# Reading the interface between an antibody Fv and ribosomal protein L29

Target, 50S ribosomal protein L29: MSTIEKALEFEKTKFKSLSTSERVEISRKAKSLILELNEIYKVKKDDKIMDIMKRLTAIKRKVEKRLLGKHLLNNI

Starting antibody Fv: VH: QVQLVQSGAEVKKPGASVKVSCKAFGYTFTDYYMHWVRQAPGQGLEWVGWINPDDGVQNYAQKFQGRVTMTRDTSISTAYMELSRLRSDDTAVYYCARELPIFYALDIWGQGTMVTVSS VL: DIQMTQSPSSVSASVGDRVTIACRASESIDIALNWYQQRPGKAPQLLIYAANNLQSGVPSRFSGSGSGTDFTLTINSLQPEDFATYYCQQDLSSPLTFGGGTKLEIK

Co-folded model of the target and the binder:
Amino acid sequence: MSTIEKALEFEKTKFKSLSTSERVEISRKAKSLILELNEIYKVKKDDKIMDIMKRLTAIKRKVEKRLLGKHLLNNI
Amino acid sequence: QVQLVQSGAEVKKPGASVKVSCKAFGYTFTDYYMHWVRQAPGQGLEWVGWINPDDGVQNYAQKFQGRVTMTRDTSISTAYMELSRLRSDDTAVYYCARELPIFYALDIWGQGTMVTVSS
Amino acid sequence: DIQMTQSPSSVSASVGDRVTIACRASESIDIALNWYQQRPGKAPQLLIYAANNLQSGVPSRFSGSGSGTDFTLTINSLQPEDFATYYCQQDLSSPLTFGGGTKLEIK
Repeated sequence: MSTIEKALEFEKTKFKSLSTSERVEISRKAKSLILELNEIYKVKKDDKIMDIMKRLTAIKRKVEKRLLGKHLLNNI
Repeated sequence: QVQLVQSGAEVKKPGASVKVSCKAFGYTFTDYYMHWVRQAPGQGLEWVGWINPDDGVQNYAQKFQGRVTMTRDTSISTAYMELSRLRSDDTAVYYCARELPIFYALDIWGQGTMVTVSS
Repeated sequence: DIQMTQSPSSVSASVGDRVTIACRASESIDIALNWYQQRPGKAPQLLIYAANNLQSGVPSRFSGSGSGTDFTLTINSLQPEDFATYYCQQDLSSPLTFGGGTKLEIK
């Protein structure tokens, strides 16, 4: 499966009720896909690839986003 | 010109708190995560945490949990880091740094704020 | 946490020399590695992101290579302004972690 196909497949996954461990895994997978896509983008300069990278970045930031109060309650 | 300008040096006693400011110029403040990184004298770089200026959500290194609070005021494009219950080993230069979008690299840094903790 | 180890801790070199600095991660970080330059008394500045991408405005004499756990920063034809401390940093996962630094001194 191509990197573009893997990235599009990843985007379709719905992320609900994530544990801290699951958030880390999803964040690392998103980063890995962004890095692979960037290697293609450096060669092709295709704006569609850049758009995919931006959407994956939004997903990564969403799962890394600390839910207000959740980490404090669990760790204090 | 894109730049980050930090508040001036602080001298504090153990047990006190310090609040460092970081004002952003030349870019849309809410589009970029802001990180805080510190450097003890003669030492390397240590990540403290980040804040998303858009919604105020933050993530701290475990070492600082319970002692650090990162906030922002979007009306003046300013981020803040407050560190409480100061100890002598908190003596360091504290930097704010903007995150490069897509690639969590830190592309623009403030000039640094020296915080000295001594009795 | 992902630990970053730099070597050497210091290096002496002359203007015009080629210098190589190594960075090792305690586990694979793919190409999620950044390089910074810090001149004495100044804030760090980004040189390279994602292992081998030069930041805008960085001279082409700087290059980065590597993937997985082993990474290299190379400076070709060293200039007077290149005498500084260099840090690697991983950004695969929180907490972000830096190498211990490599001080590049004039010989």

All structures and binding effects described here are computed, and none is measured. Binder residues are marked HC (heavy chain) or LC (light chain), and numbered residues without either mark belong to the target. Numbering runs sequentially along each chain and follows no antibody scheme.

The site is helical and rich in positive side chains. In the starting design, HC Glu99 forms a salt bridge with Arg61, HC Asp55 with Lys65, LC Glu27 with Arg28, and LC Asp91 with Lys31. Amid these charges, Leu35 offers a hydrophobic surface to CDR-L1. Each variant is built on and compared with the template, meaning the best design so far.

## LC A50Y

Problem: Does LC A50Y cost us anything in predicted binding?

Solution: Yes, predicted binding weakens. LC Ala50, in CDR-L2, only grazes Leu35. With tyrosine there, the complex cannot be modelled reliably, so no new contacts can be read. The ring may be too large for the space. The starting design remains the template.

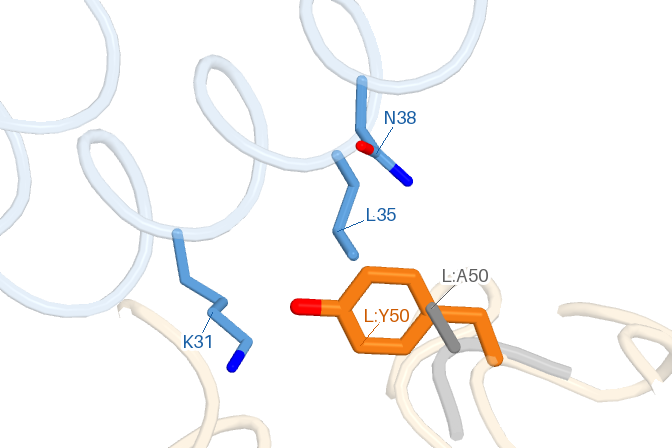
LC A50Y near target Lys31, Leu35 and Asn38, with the old side chain gray, the new one orange and target residues blue, as in every close-up. Dashes in these pictures mark polar contacts in a single prediction; the text follows the consensus of the predictions, so the two can differ.

## HC Y104D

Problem: Does HC Y104D render the binder less effective at binding the target?

Solution: No, it is predicted to be far more effective. HC Tyr104, in CDR-H3, lies against Lys60 and Arg61 and hydrogen-bonds to Glu64. Aspartate instead forms salt bridges with Lys31 and Lys60, and a compact acid probably suits these two lysines better than a neutral ring does. Elsewhere, the HC Phe103 backbone gains a hydrogen bond to Lys31, while HC Trp50 and HC Asn59 meet Leu68. This variant becomes the template.

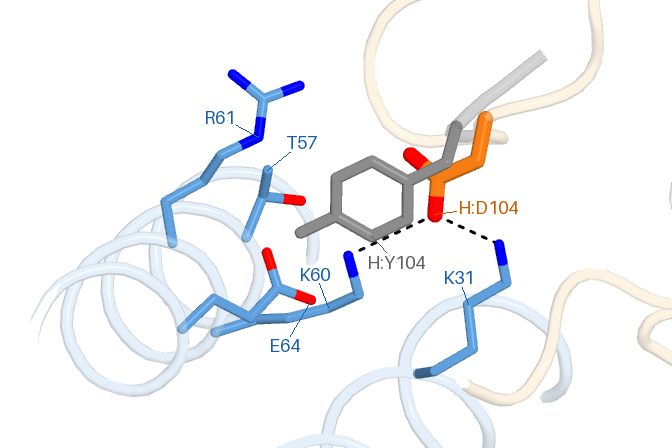
HC Y104D with target Lys31, Thr57, Lys60, Arg61 and Glu64.

## LC L92F

Problem: Which direction does binding move with LC L92F?

Solution: Predicted binding stays about flat. At this CDR-L3 position, leucine and phenylalanine both rest against Arg28 and Lys31, whose long carbon stems can accommodate either hydrophobic group. LC Ala32 gains contact with Lys31 and LC Ser93 a hydrogen bond to Arg28, without evident benefit. The template keeps leucine.

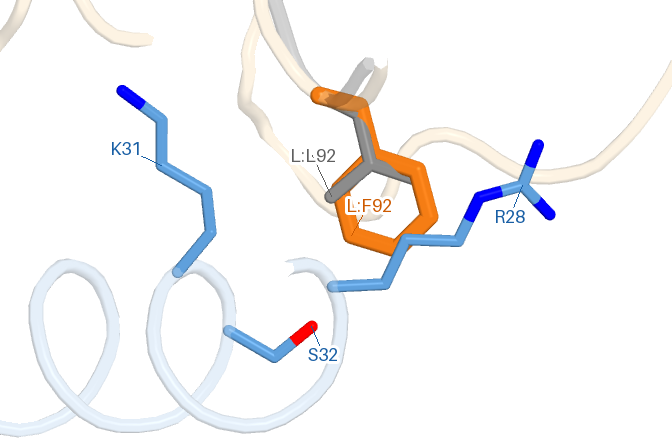
LC L92F beside target Arg28, Lys31 and Ser32.

## LC I31L

Problem: Can you tell how binding shifts, if at all, with LC I31L?

Solution: It shifts upward in the prediction. Both isomers, in CDR-L1, contact Leu35 and Glu39, so their direct partners do not explain the difference. However, HC Phe103 now reaches Leu35, while HC Trp50 leaves Leu68. Leucine branches farther from the backbone, which may allow a closer fit around Leu35. The change joins the template.

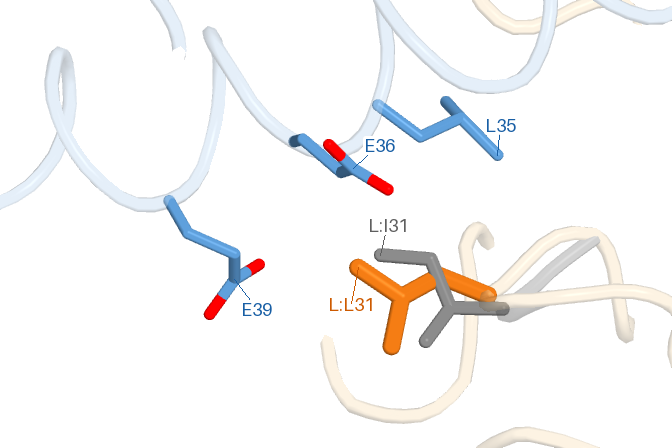
LC I31L with target Leu35, Glu36 and Glu39.

## LC L31E

Problem: Is the LC L31E variant predicted to bind the target more strongly?

Solution: No, it is predicted to bind far more weakly. LC Leu31 sits against Leu35 and Glu39, whereas glutamate hardly reaches Leu35. HC Phe103 also loses Leu35, and LC Asp30 no longer rests on Ser32 or lies close to Glu36. The acid probably gives up hydrophobic contact while facing repulsion from Glu36 and Glu39. Leucine stays.

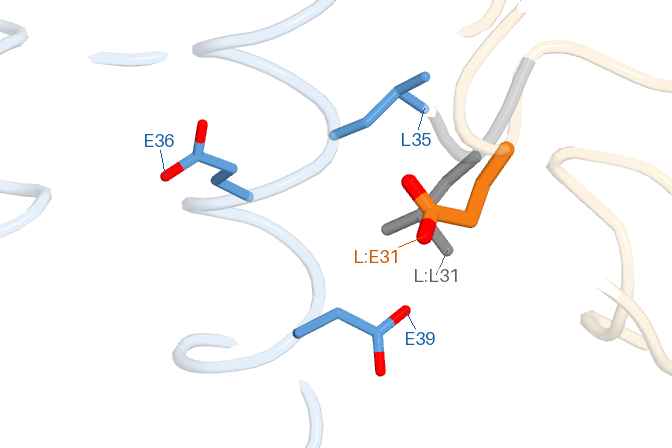
LC L31E with target Leu35, Glu36 and Glu39.

## HC N52D and LC L92F

Problem: True or false: compared with the template, HC N52D with LC L92F changes binding very little.

Solution: False; predicted binding improves. HC Asn52, in CDR-H2, has no lasting target contact, but aspartate lies against Lys65 and forms a salt bridge with it. LC Phe92 keeps leucine's partners, Arg28 and Lys31. LC Ser93 gains a hydrogen bond to Arg28, and HC Asp104 loses a salt bridge it makes with Arg61 in the template. Since LC L92F alone makes little difference on an earlier template, the new charge pair is the likelier cause. Both changes are carried forward.

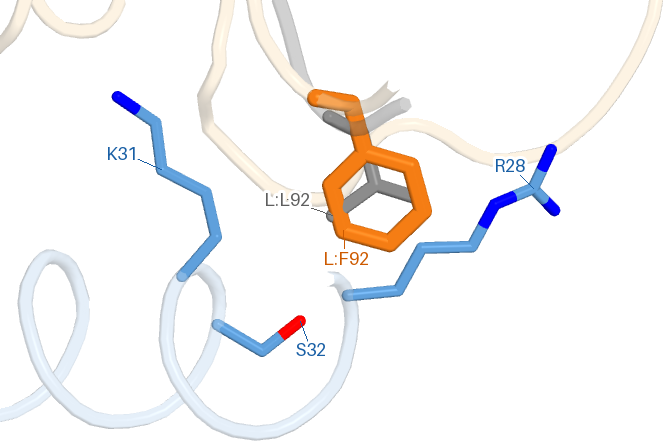
LC L92F, one of the paired changes, with target Arg28, Lys31 and Ser32.

## HC I102L and LC D30G

Problem: Do HC I102L and LC D30G together cost us any binding?

Solution: No real cost; predicted binding holds. In CDR-H3, HC Ile102 touches Met53 and Lys54, while leucine touches Met50, Lys54 and Thr57. In CDR-L1, glycine gives up the contact and hydrogen bond between LC Asp30 and Ser32, but also removes a negative charge near Glu36. Those effects may cancel. Neither change is kept.

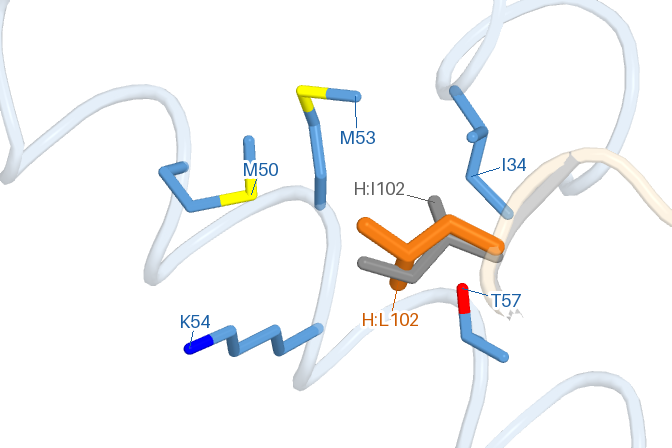
HC I102L, one of the paired changes, among target Ile34, Met50, Met53, Lys54 and Thr57.

## HC I102L

Problem: Does HC I102L alone render the binder less effective?

Solution: No, it is predicted to be about equally effective. Leucine again trades Met53 for Met50 and Thr57 while retaining Lys54, apparently an even exchange between similar hydrophobic side chains. This also suggests that LC D30G has little net effect in the preceding pair. The template keeps isoleucine.

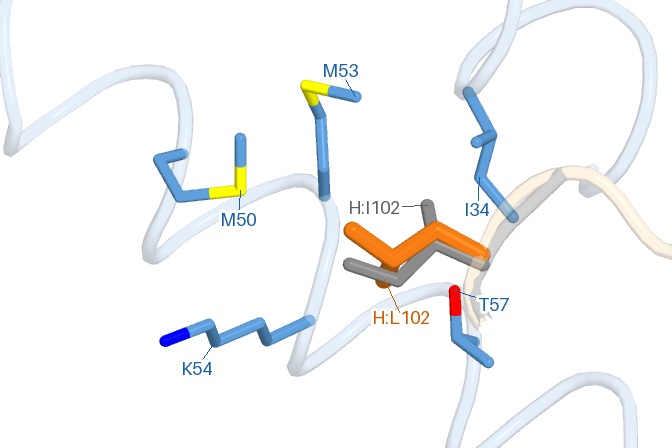
HC I102L among target Ile34, Met50, Met53, Lys54 and Thr57.

## HC F103N

Problem: Which direction does binding move with HC F103N?

Solution: Downward, in the prediction. HC Phe103, in CDR-H3, nestles against Leu35, Asn38 and Met53, and its backbone hydrogen-bonds to Lys31. Asparagine holds none of these contacts. The light chain suffers too: LC Ala32 loses Lys31, LC Ala50 loses Leu35, and LC Asn53 loses its hydrogen bond to Lys42. The ring seems to fill a largely hydrophobic patch and steady neighboring loops in a way a small amide cannot. Phenylalanine stays.

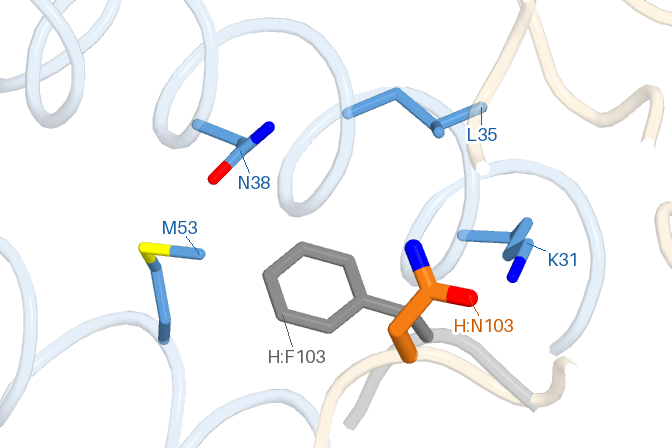
HC F103N with target Lys31, Leu35, Asn38 and Met53.

## LC A50K

Problem: How does binding shift, if at all, with LC A50K?

Solution: Predicted binding shifts sharply downward. In this template LC Ala50 rests on Leu35. Lysine reaches both Leu35 and Asn38, but HC Phe103 loses its Leu35 contact and its backbone bond to Lys31, and LC Ala32 also parts from Lys31. Together with the tyrosine result, this suggests that a large side chain here crowds out more useful contacts. Alanine stays.

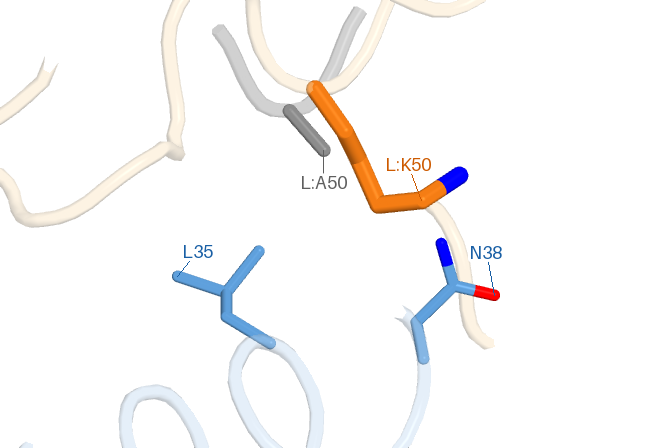
LC A50K beside target Leu35 and Asn38.

## HC D104Y and LC F92L

Problem: Is the variant with HC D104Y and LC F92L predicted to bind more strongly?

Solution: No, it is predicted to bind more weakly. HC Tyr104 lies against Lys31, Thr57 and Lys60 but cannot replace aspartate's salt bridges to the two lysines. LC Leu92 retains Arg28 and Lys31. Elsewhere, LC Ala50 loses Leu35, LC Asn53 loses its bond to Lys42, and LC Asp30 is no longer near Glu36. The earlier single changes point to HC D104Y as the probable cause. The template is unchanged.

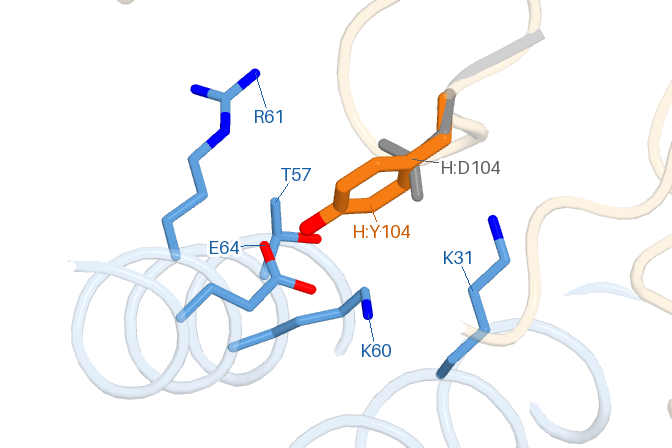
HC D104Y with target Lys31, Thr57, Lys60, Arg61 and Glu64.

## LC A32R and LC N53R

Problem: True or false: LC A32R with LC N53R changes binding very little.

Solution: False; predicted binding deteriorates greatly. LC Ala32, in CDR-L1, touches Lys31. LC Asn53, in CDR-L2, hydrogen-bonds to Asn38 and Lys42 and leans on the latter. The double variant yields no trustworthy bound structure. Bulky positive groups beside target lysines could cause both crowding and repulsion, but neither change is tested alone, so their shares are unknown. Neither is kept.

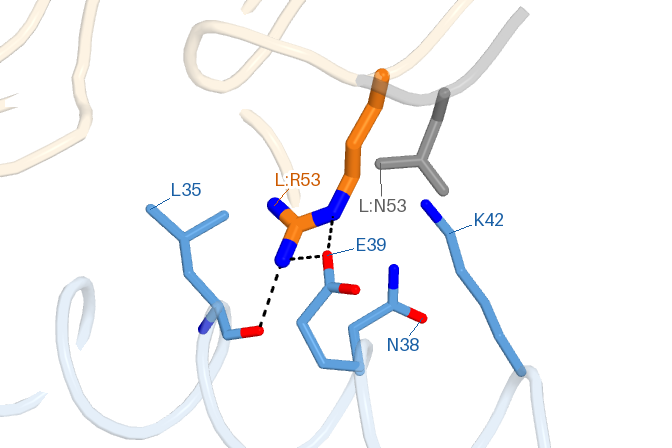
LC N53R near target Leu35, Asn38, Glu39 and Lys42.

## LC S93T

Problem: Does LC S93T cost us anything in binding?

Solution: No appreciable cost; computed binding holds. At this CDR-L3 position, serine and threonine both touch Arg28 and hydrogen-bond to it. The hydroxyl is preserved, and the extra methyl group seems to matter little. The template keeps serine.

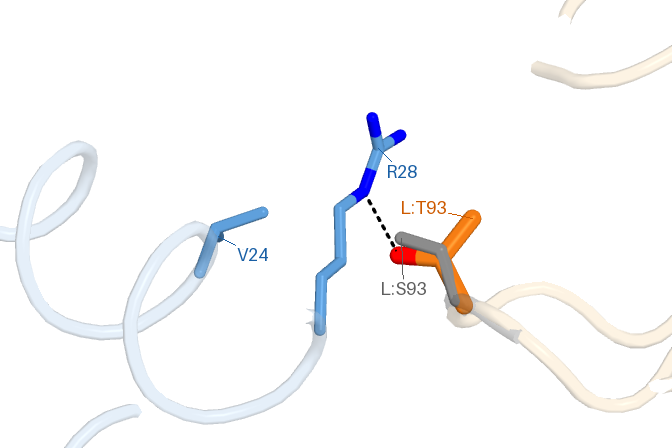
LC S93T beside target Val24 and Arg28.

## LC F92L

Problem: Does LC F92L alone render the binder less effective?

Solution: No, predicted binding is about equal. Either side chain covers Arg28 and Lys31. Because this variant retains HC Asp52, it supports crediting HC N52D for the earlier paired gain. It likewise implicates HC D104Y in the loss seen when that change accompanies LC F92L. The template keeps phenylalanine.

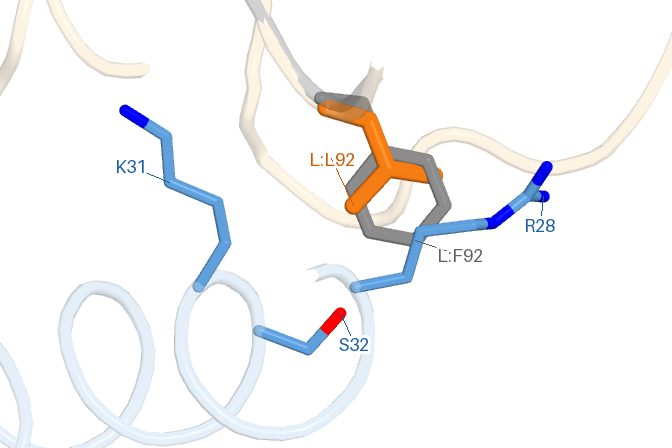
LC F92L with target Arg28, Lys31 and Ser32.

## HC V57M and HC I102W

Problem: Which direction does binding move with HC V57M and HC I102W?

Solution: Predicted binding moves downward. In CDR-H2, HC Met57 contacts Lys65 just as valine does. HC Trp102 keeps Lys54 but exchanges Met53 for Thr57, and LC Ala50 loses Leu35. The large indole may fit poorly where isoleucine and leucine both serve, although methionine could also be responsible. Neither change is carried forward.

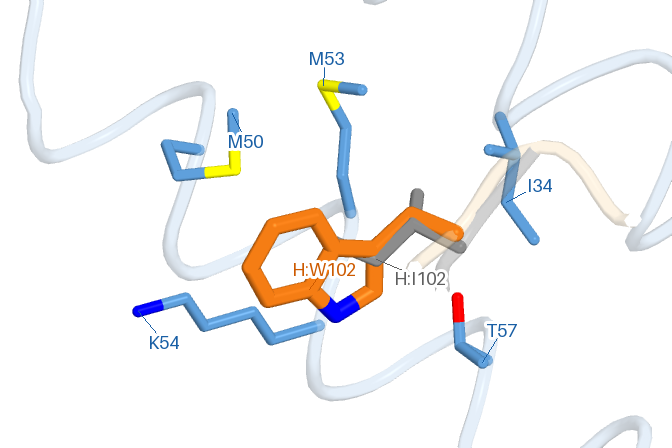
HC I102W among target Ile34, Met50, Met53, Lys54 and Thr57.

## HC E99D and LC F92E

Problem: Can you say how binding shifts, if at all, with HC E99D and LC F92E?

Solution: It shifts downward in the prediction. HC Asp99, in CDR-H3, preserves glutamate's salt bridge with Arg61. LC Glu92 still touches Arg28 and adds a salt bridge to it, but lacks phenylalanine's contact with Lys31. Arg28 gains a hydrogen bond to the LC Ser28 backbone and loses one to LC Ser93. Reduced hydrophobic cover or the shorter heavy-chain acid may outweigh the new charge pair, and this variant cannot separate the two. The template stands.

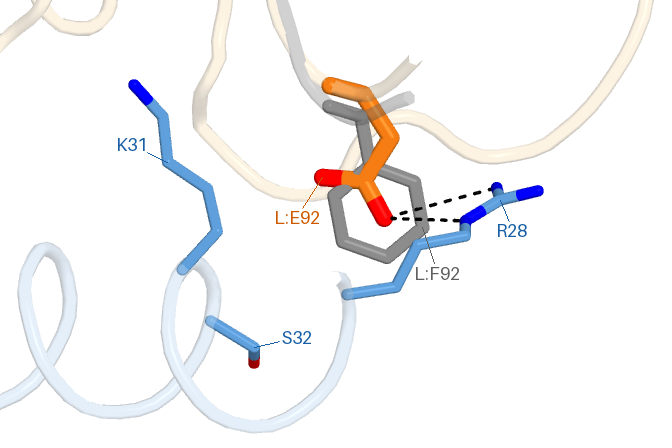
LC F92E with target Arg28, Lys31 and Ser32.

## The final design and what the target wants

The best design carries HC N52D, HC Y104D, LC I31L and LC L92F. Its interface is modelled with confidence, and its predicted binding is far better than that of the starting design.

Final sequence: VH: QVQLVQSGAEVKKPGASVKVSCKAFGYTFTDYYMHWVRQAPGQGLEWVGWIDPDDGVQNYAQKFQGRVTMTRDTSISTAYMELSRLRSDDTAVYYCARELPIFDALDIWGQGTMVTVSS VL: DIQMTQSPSSVSASVGDRVTIACRASESIDLALNWYQQRPGKAPQLLIYAANNLQSGVPSRFSGSGSGTDFTLTINSLQPEDFATYYCQQDFSSPLTFGGGTKLEIK

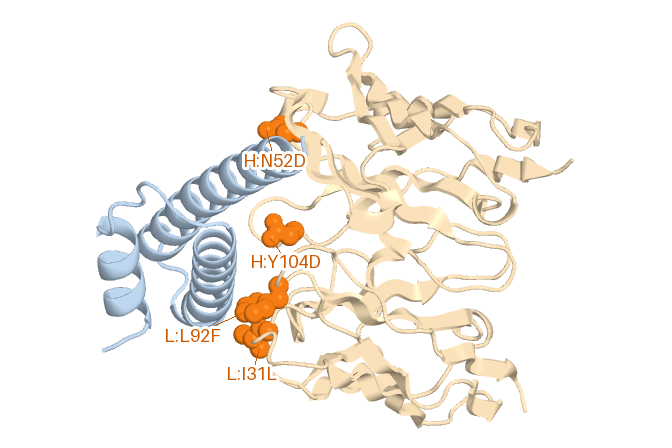
The whole final complex, with the target pale blue, the binder pale orange and side chains that differ from the start as orange spheres.

The predictions favor acids facing the target's positive residues. HC Asp104, bridging Lys31 and Lys60, has the strongest support, followed by HC Asp52, which joins HC Asp55 at Lys65. HC Glu99 at Arg61, LC Glu27 at Arg28 and LC Asp91 at Lys31 complete the modelled network.

Around Leu35, they favor well-fitted hydrophobic groups: leucine at LC 31, phenylalanine at HC 103 and a small alanine at LC 50. There is latitude for leucine or phenylalanine at LC 92, isoleucine or leucine at HC 102, and serine or threonine at LC 93.

They disfavor an acid at LC 31, a small polar residue at HC 103, bulk at LC 50, and arginines together at LC 32 and LC 53. The pairs HC V57M with HC I102W, and HC E99D with LC F92E, also weaken predicted binding. An added contact or salt bridge is most promising when it leaves the packing around Lys31 and Leu35 intact.